# Designing an antibody Fv against a PqqD family protein

The surface this antibody covers has two parts: a group of helices, where hydrophobic side chains lie among charged ones, and an adjoining strand whose backbone is open to hydrogen bonding. It belongs to an HPr-rel-A system PqqD family protein from Bacteroidota. Every structure and binding outcome described here is computed, and none is measured.

Target sequence: MLKIKKNIAISDSGFVFDPGTGDSYTLNPTGLEIIQLIKSGKSYEEILQEMSAKYEMDGESFERYFYDFTSMLKQMRLTENHGED

Starting Fv: VH: EVQLLESGGGLVQPGGSLRLSCGASGFNLEYIAMSWVRQAPQKGLEWVSGISTYRGYTNYADSVKGRFTISRDNSRNTVYLQMNSLRAEDTAIYYCAKLLGFFYIQSHNNDKDPWGQGTLVTVSS VL: DIVMTQSPDSLAVSLGERATINCKSSQSLQRSNSKDLYLAWYQQKPGQPPKVLISWASTRASGVPDRFSGSGSGTDFTLTINSLQAEDVAVYFCQQHYSFPLTFGQGTRLEIK

Folding the sequences together gives this model.
């Protein structure tokens, strides 16, 4: 289960701040949407259902984009410890 | 610093094969979706292939489908393009670069989107 | 495949003036219920690899000067360079990242008049 660091500040405009590192980031609108769903504790299946229906995207395409995005979050150290998966 | 380096280009006869490599330093390709883009001499850019970080999902331009195979080796921090049944129209400089996706996050501090310098493939008799 | 068409094929603009490059896609680059537009702009200076200028139609990449801006909707997109500088001499490409296969426009060559 992927989790976003608890102390990450995320604005409605897509601005992200990590007070632990002092780093900041910008999300695109769909990136903001997905990170908020992850942060709310929804399962992958719940996120898939909501996002693929909204964007008329098949499950294979969504799976690819979702995990490529969460890989970027891991590289940026915005996720908790990588011990999930 | 973040760098990409393409290698493996050269002169090859039509019908031949080459394997291109894209090595990364300063970041871990395991976490990055990657693509190959080519540019024929004095021409524009053509996207060739892309590879996801997940389950080896790949995509190809129609012009190379069935002849080219993209792959990654995370232990070597390298992405490959195996090119078979090469044709004169495959002559180009080949670049590797980050694959733009549907969801995006940009770091303000150290987010770089490098392209390598490219590697030249010439297919000629 | 989504066809990307740029205009003009080349243009010359005086230093300090505005350059405008247009890009048209054969289908919408906006998914239903999304504000995102899946179009990128690249700059390629002579003898160099391309670099990303703008993604998601209007988001400047890190380090790109404010004089570069992107706009558009649906199928029609514009790259604008306000107050053209000598270092802006390059070929500019648009690219859709909406669906595979990814496709580029044919390029627009920009020169100083």
């Amino acid at each position: 289960m992927l989790k976003i660091k608890k102390n990450i500040a995320i604005s409605d405009s897509g601005f992200v701040f990590d007070p632990g590192t002092g780093d900041s980031y910008t999300l695109n609108p769909t990136g903001l949407e997905i990170i908020q769903l992850i942060k709310s504790g929804k399962s992958y299946e719940e996120i898939l259902q909501e996002m693929s229906a909204k964007y008329e995207m098949d499950g294979e395409s969504f799976e690819r984009y979702f995990y490529d995005f969460t890989s970027m979050l891991k590289q940026m150290r915005l996720t908790e410890n990588h011990g999930e998966d | 610093e973040v760098q990409l380096l393409e290698s493996g280009g050269g002169l090859v006869q039509p019908g031949g094969s080459l394997r291109l490599s894209c090595g990364a330093s300063g970041f871990n390709l395991e976490y990055i979706a990657m693509s190959w883009v080519r540019q024929a001499p004095q021409k524009g850019l053509e996207w060739v292939s892309g590879i996801s970080t997940y389950r080896g999902y790949t995509n190809y331009a129609d012009s190379v489908k069935g002849r080219f195979t993209i792959s990654r080796d995370n232990s070597r921090n390298t992405v490959y393009l195996q090119m078979n049944s090469l044709r004169a129209e495959d002559t180009a400089i080949y670049y590797c670069a980050k694959l733009l996706g549907f969801f995006y996050i940009q770091s303000h501090n150290n987010d770089k989107d490098p392209w390598g310098q490219g590697t030249l493939v010439t297919v000629s008799s | 495949d989504i066809v990307m068409t740029q205009s003009p094929d080349s243009l010359a603009v005086s230093l300090g003036e505005r350059a405008t490059i247009n890009c048209k896609s054969s289908q919408s680059l906006q998914r239903s219920n999304s504000k995102d537009l899946y179009l990128a702009w690249y700059q390629q200076k002579p003898g160099q690899p391309p670099k990303v200028l703008i993604s998601w139609a209007s988001t400047r990449a890190s380090g790109v000067p404010d004089r570069f801006s992107g706009s558009g909707s649906g199928t029609d997109f514009t790259l604008t360079i306000n107050s053209l500088q000598a270092e802006d001499v390059a070929v500019y490409f648009c690219q859709q990242h909406y669906s595979f296969p990814l496709t580029f426009g044919q390029g627009t060559r920009l020169e100083i008049k």

Numbering runs sequentially along each chain and follows no antibody scheme. Binder residues carry the label VH or VL, and residues without one belong to the target.

At the start, CDR-H3 runs along the strand from Ser24 to Leu27 and reaches between the helices. CDR-H1 and CDR-H2 follow the helix from Glu60 to Gln75, while CDR-L1 lies near Thr30 and Tyr55. Each round makes two replacements in the baseline, the best design so far.

## Round 1: VH phenylalanine 27 to isoleucine, VH phenylalanine 102 to leucine

This variant's predicted grip is about as tight as before, so the baseline stays. VH Leu102 keeps the backbone hydrogen bond to target Asn28 and the packing against Met57 and Tyr65, but loses Thr30 and Tyr55. VH Ile27 settles against Gln75, which the phenylalanine only grazed. The gains and losses may offset each other.

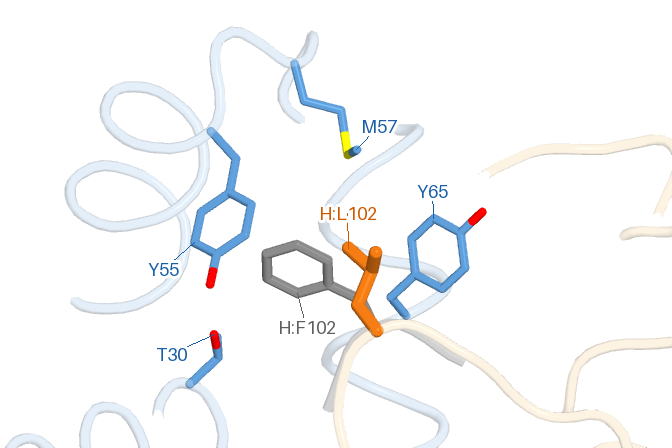
VH phenylalanine 102 to leucine near Thr30, Tyr55, Met57 and Tyr65, with the old side chain gray, the new one orange and target residues blue. Dashes in these pictures mark polar contacts in a single prediction; the text counts only contacts that most of the models share.

## Round 2: VH isoleucine 105 to methionine, VL tyrosine 98 to isoleucine

The binder bearing these replacements is expected to stick about as well as the baseline, and neither is kept. VH Ile105 occupies a hydrophobic patch formed by Tyr25, Leu27, Phe69, Met72, Leu73 and Met76. Methionine, also nonpolar, covers nearly the same ground, trading Phe69 for Leu78. Either residue at VL 98 merely brushes Tyr65.

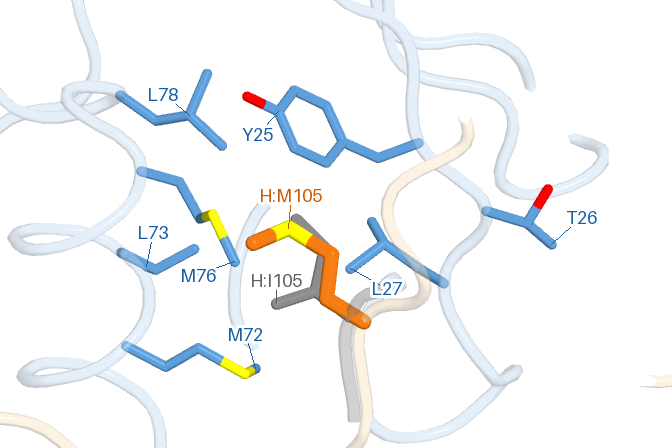
VH isoleucine 105 to methionine among Tyr25, Leu27, Met72, Leu73, Met76 and Leu78.

## Round 3: VL serine 32 to lysine, VL leucine 102 to histidine

Against the baseline, this pair is predicted to win on binding, and both replacements are carried forward. VL Ser32 hardly reaches the target, whereas the longer, positive lysine lies against Glu56 and forms a salt bridge. VL 102 has no steady target contact before or after. The salt bridge is a tempting explanation, but the two effects are not separated.

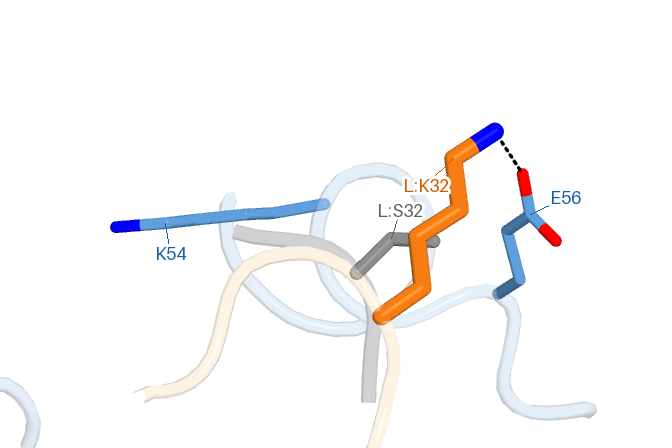
VL serine 32 to lysine beside Lys54 and Glu56.

## Round 4: VH isoleucine 105 to serine, VH glutamine 106 to leucine

This variant's computed binding is far weaker than the baseline's, and it is dropped. Small, polar VH Ser105 gives up the whole hydrophobic patch. VH Leu106 picks up Leu27 and Met72, but the glutamine's backbone pairing with Thr26 disappears. Lost burial and a disturbed strand pairing could both contribute.

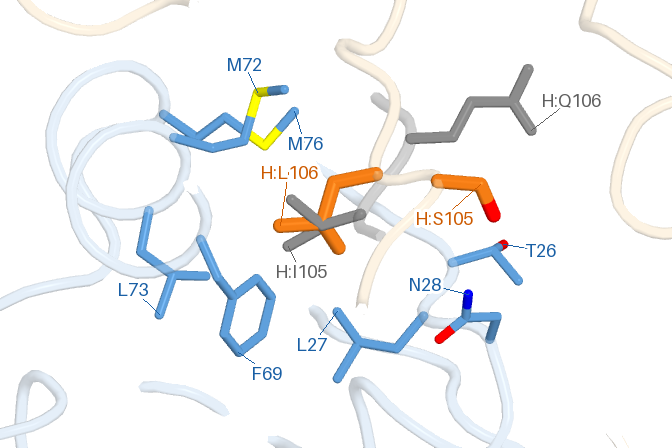
VH isoleucine 105 to serine and glutamine 106 to leucine near Thr26, Leu27, Phe69 and Met72.

## Round 5: VH phenylalanine 102 to isoleucine, VH phenylalanine 103 to alanine

Introducing these replacements increases predicted affinity, and both join the baseline. VH Ile102 keeps its packing against Thr30 and Tyr65 and exchanges Tyr55 and Met57 for Phe62, though its backbone bond to Thr30 goes. VH Phe103 reached between the helices as far as Ile34 and Phe66, while alanine touches only Thr30 and Phe69.

A shrinking set of contacts does not explain an improvement. One possibility is that two adjacent rings crowd this site, and smaller side chains let the loop sit more comfortably.

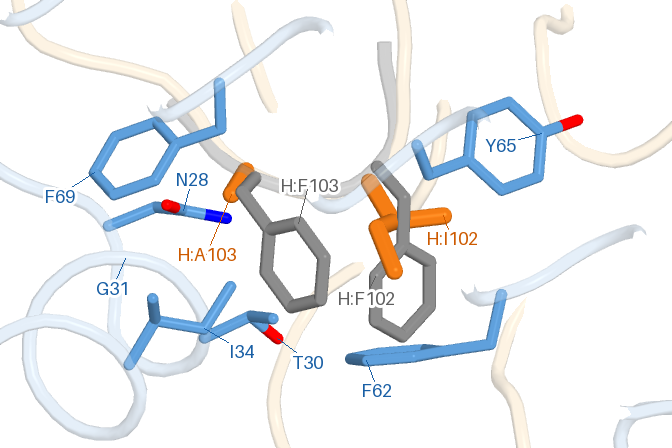
VH phenylalanine 102 to isoleucine and phenylalanine 103 to alanine near Thr30, Ile34, Phe62, Tyr65 and Phe69.

## Round 6: VH tyrosine 104 to arginine, VL aspartate 36 to glutamate

The modelled grip is neither noticeably tighter nor looser, so the baseline stands. VH 104 bonds to target Asn28 through its backbone, which arginine supplies just as tyrosine does. VL Glu36 retains the carboxylate and its hydrogen bonds to target Asn28 and Thr30, apparently accommodating the extra length.

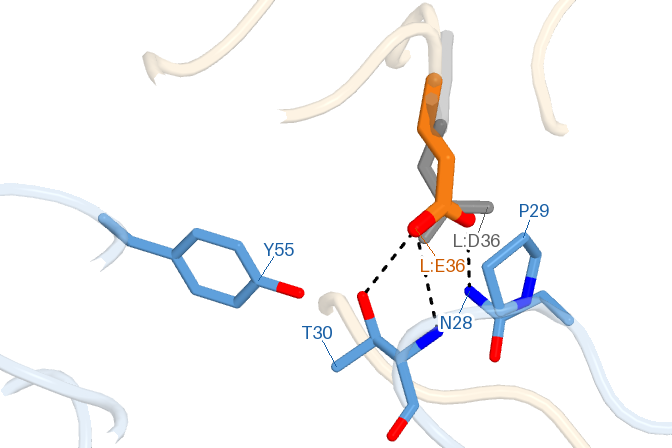
VL aspartate 36 to glutamate beside target Asn28, Pro29 and Thr30.

## Round 7: VH tyrosine 31 to phenylalanine, VH tyrosine 57 to leucine

With this pair, the binder is predicted to hold on about as well as the baseline, which is retained. VH Phe31 rests on Ser71, Lys74 and Gln75 as tyrosine did, suggesting that the hydroxyl adds little. VH Leu57 still lies against Glu60 and Arg64, and the lost hydrogen bond to Glu60 has no evident cost.

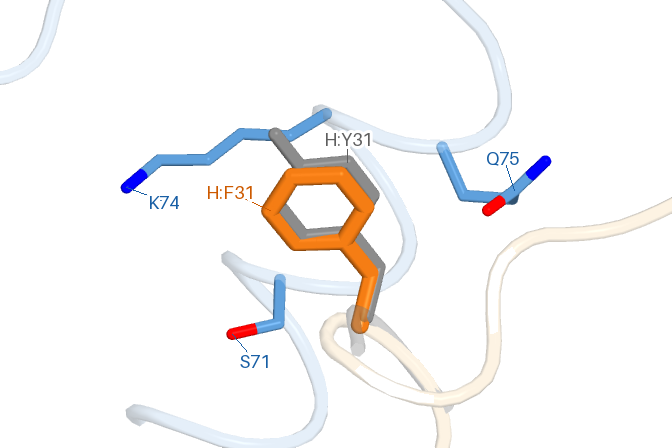
VH tyrosine 31 to phenylalanine beside Ser71, Lys74 and Gln75.

## Round 8: VH asparagine 28 to glutamine, VH isoleucine 102 to methionine

Against the baseline, the prediction is a tie, and neither replacement is adopted. VH 28 bonds to Gln75 through its backbone with either side chain. VH Met102 keeps Phe62 and Tyr65, leaves Thr30 and reaches Tyr55 and Met57. This site seems to accept several nonpolar shapes.

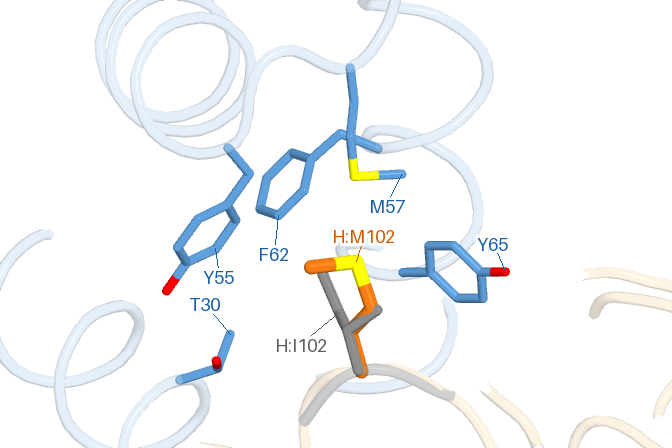
VH isoleucine 102 to methionine among Thr30, Tyr55, Met57, Phe62 and Tyr65.

## Round 9: VH tyrosine 54 to methionine, VL asparagine 33 to lysine

Computed binding for this variant is on par with the baseline, which stays. VH Met54 keeps contact with Glu63 and Tyr67 but loses Arg64 and the hydrogen bond to Glu63. VL Lys33 still touches Lys54 without bonding to its backbone. Both bonds may be worth little because water can replace them.

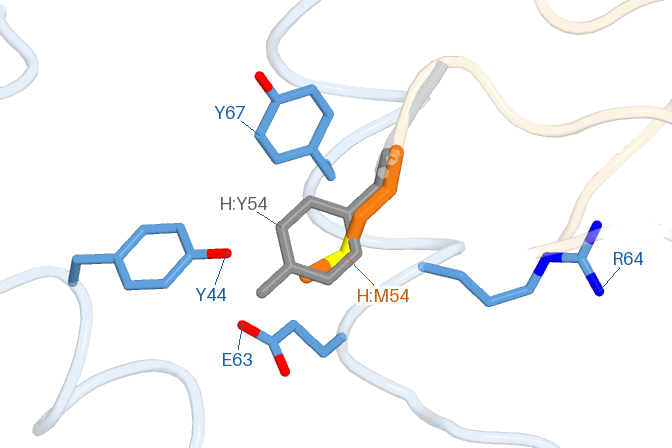
VH tyrosine 54 to methionine near Glu63, Arg64 and Tyr67.

## Round 10: VH tyrosine 31 to isoleucine, VL aspartate 36 to alanine

Making these replacements lowers predicted affinity, so they are discarded. VH Ile31 touches Gln75 but no longer Ser71 or Lys74, and VH Thr53 also loses Ser71. VL Ala36 keeps Pro29 but cannot make the aspartate's hydrogen bonds to target Asn28 and Thr30. Either loss, or both, could account for the decline.

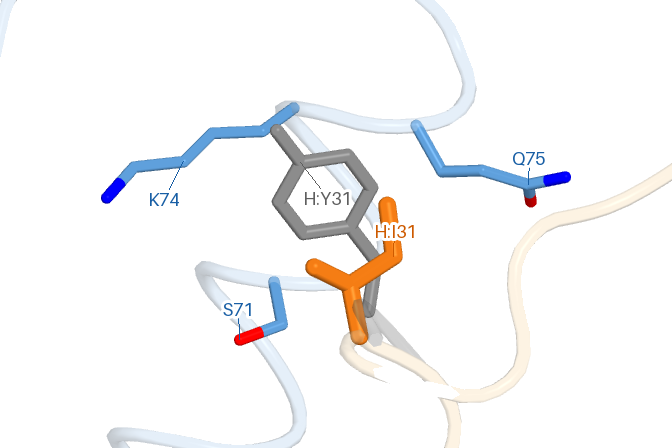
VH tyrosine 31 to isoleucine beside Ser71, Lys74 and Gln75.

## Round 11: VH phenylalanine 27 to asparagine, VH isoleucine 105 to phenylalanine

This variant's expected grip is looser than before, and it is set aside. VH Phe105 keeps all the isoleucine's partners and adds Leu78, while VH 27 still only skims Gln75, so these contacts do not explain the result. The larger ring may strain CDR-H3, or the asparagine may unsettle CDR-H1, where VH Tyr31 loses Lys74.

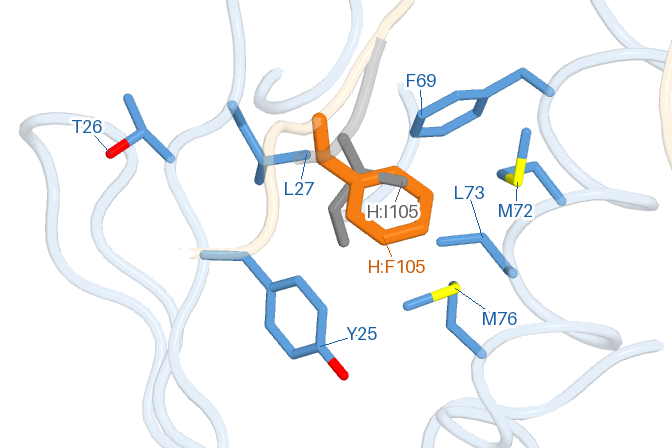
VH isoleucine 105 to phenylalanine among Tyr25, Leu27, Phe69, Met72 and Met76.

## Round 12: VH tyrosine 54 to asparagine, VH tyrosine 104 to glutamine

The binder carrying this pair is modelled to stick about as well as the baseline, which remains in place. VH Asn54 loses Glu63 and Arg64 and scarcely meets Tyr67, again suggesting that this tyrosine is dispensable. VH Gln104 stops packing against target Asn28 but preserves the backbone bonds, probably the main job of this position.

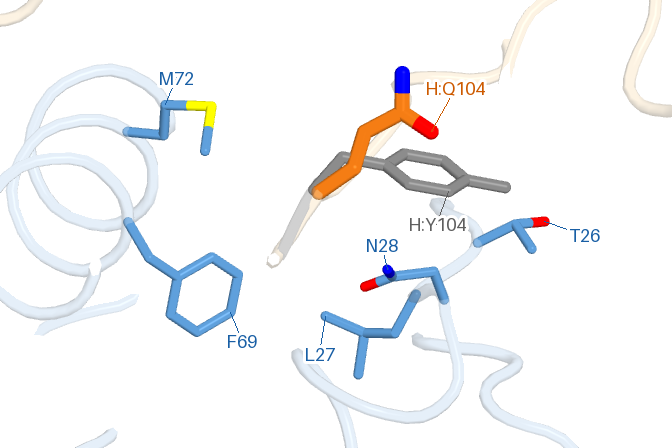
VH tyrosine 104 to glutamine near target Thr26, Leu27 and Asn28.

## Round 13: VH serine 52 to aspartate, VH alanine 103 to phenylalanine

Against the baseline, this pair is predicted to lose heavily, and it is not kept. VH Ser52 hydrogen bonds to Asp68, whereas aspartate puts one negative charge beside another, a likely source of repulsion. VH Phe103 regains its reach between the helices, but VH Ile102 loses Thr30 and VH Ile105 loses Met72, as though the ring displaces its neighbors.

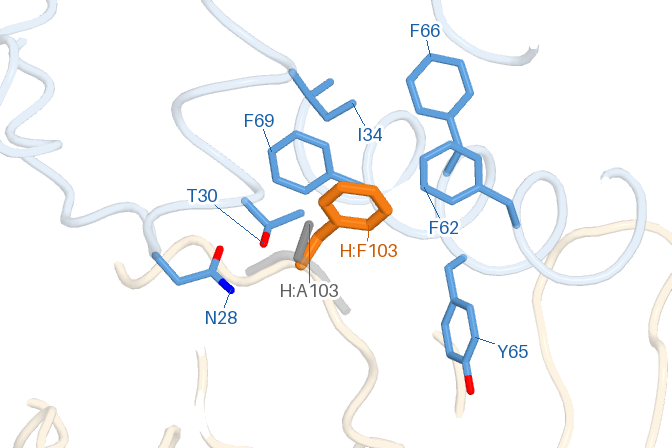
VH alanine 103 to phenylalanine among Thr30, Ile34, Phe62, Tyr65, Phe66 and Phe69.

## Round 14: VH glycine 26 to isoleucine, VH tyrosine 31 to arginine

Here computed binding is level with the baseline, so nothing is carried forward. VH 26 makes no lasting target contact either way. VH Arg31 spans Ser71, Lys74 and Gln75 as tyrosine and phenylalanine do and isoleucine does not. Reach may therefore matter more than aromaticity.

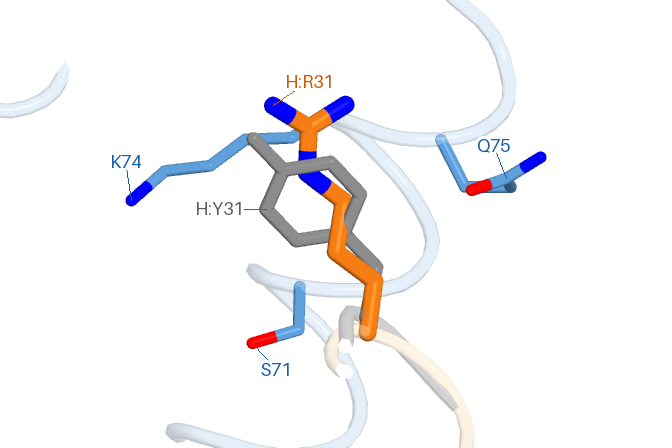
VH tyrosine 31 to arginine beside Ser71, Lys74 and Gln75.

## Round 15: VH isoleucine 32 to methionine, VL lysine 32 to glutamine

Introducing this pair leaves predicted affinity essentially unchanged, and the baseline holds. VH Met32 loses the contact with Gln75, and VL Gln32 loses the salt bridge to Glu56. The tie cautions against crediting that bridge alone for the gain in round 3, since VL His102, still present here, could help indirectly.

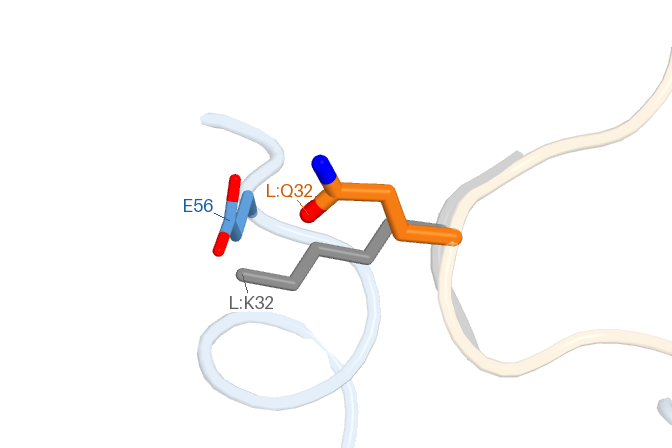
VL lysine 32 to glutamine beside Glu56.

## Round 16: VH tyrosine 54 to histidine, VH leucine 99 to isoleucine

This variant's predicted grip is much the same as before, and the baseline is unchanged. VH His54 lies against Glu63 and Tyr67 without the tyrosine's hydrogen bond or its Arg64 contact, much as methionine did. Both isomers at VH 99 only graze Arg64.

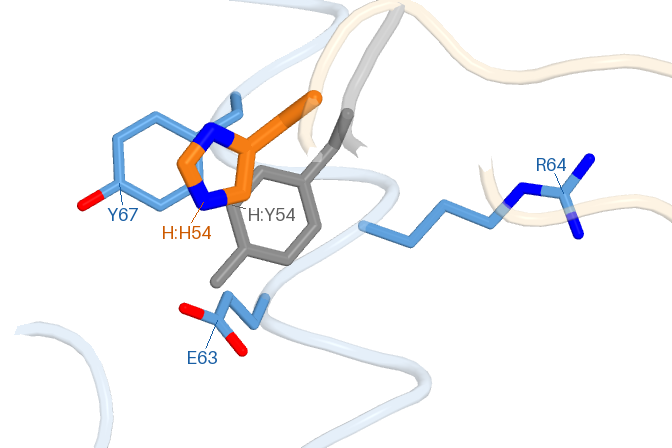
VH tyrosine 54 to histidine near Glu63, Arg64 and Tyr67.

## Round 17: VH alanine 103 to phenylalanine, VH glutamine 106 to lysine

The binder bearing these replacements is expected to stick worse than the baseline, and both are dropped. VH Lys106 preserves the backbone pairing with Thr26. VH Phe103 adds contacts that include Ile34, Tyr65 and Phe66, while VH Ile102 loses Thr30 and Phe62. This again fits crowding by the ring, although a cost from the lysine cannot be excluded.

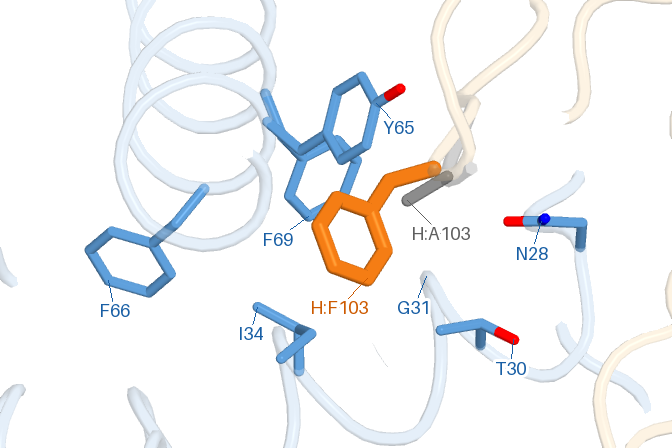
VH alanine 103 to phenylalanine among Thr30, Gly31, Ile34, Tyr65, Phe66 and Phe69.

## The final design

The best design is the one from round 5. It combines VL serine 32 to lysine, VL leucine 102 to histidine, VH phenylalanine 102 to isoleucine and VH phenylalanine 103 to alanine. Its predicted binding is far better than that of the starting Fv, and its interface is modelled with confidence.

Final Fv: VH: EVQLLESGGGLVQPGGSLRLSCGASGFNLEYIAMSWVRQAPQKGLEWVSGISTYRGYTNYADSVKGRFTISRDNSRNTVYLQMNSLRAEDTAIYYCAKLLGIAYIQSHNNDKDPWGQGTLVTVSS VL: DIVMTQSPDSLAVSLGERATINCKSSQSLQRKNSKDLYLAWYQQKPGQPPKVLISWASTRASGVPDRFSGSGSGTDFTLTINSLQAEDVAVYFCQQHYSFPHTFGQGTRLEIK

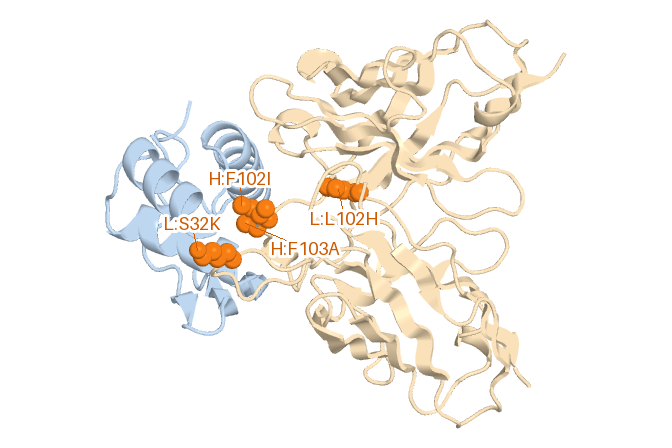
The whole final complex, with the target pale blue, the binder pale orange and side chains that differ from the start as orange spheres.

## What this target wants from a binder

The predictions favor a CDR-H3 whose backbone pairs with target Asn28, Thr26 and Ser24 through VH 104, 106 and 108, with moderately sized nonpolar side chains nearby. That means isoleucine or methionine at VH 105 for the patch around Leu27 and Met72, and either of them at VH 102 next to a small alanine at VH 103.

Around this core, they favor an acidic residue at VL 36 for target Asn28 and Thr30, a neutral hydrogen bond donor such as serine at VH 52 facing Asp68, and a long or aromatic side chain at VH 31. Lysine or glutamine serves at VL 32 alongside VL His102. The side chains at VH 54 and VH 104 can vary widely.

Because the replacements come in pairs, individual blame remains an inference. Still, the predictions argue against a negative charge beside Asp68, a small polar residue or a bulky ring at VH 105, phenylalanine at VH 103, and shortening VH 31 and VL 36 together.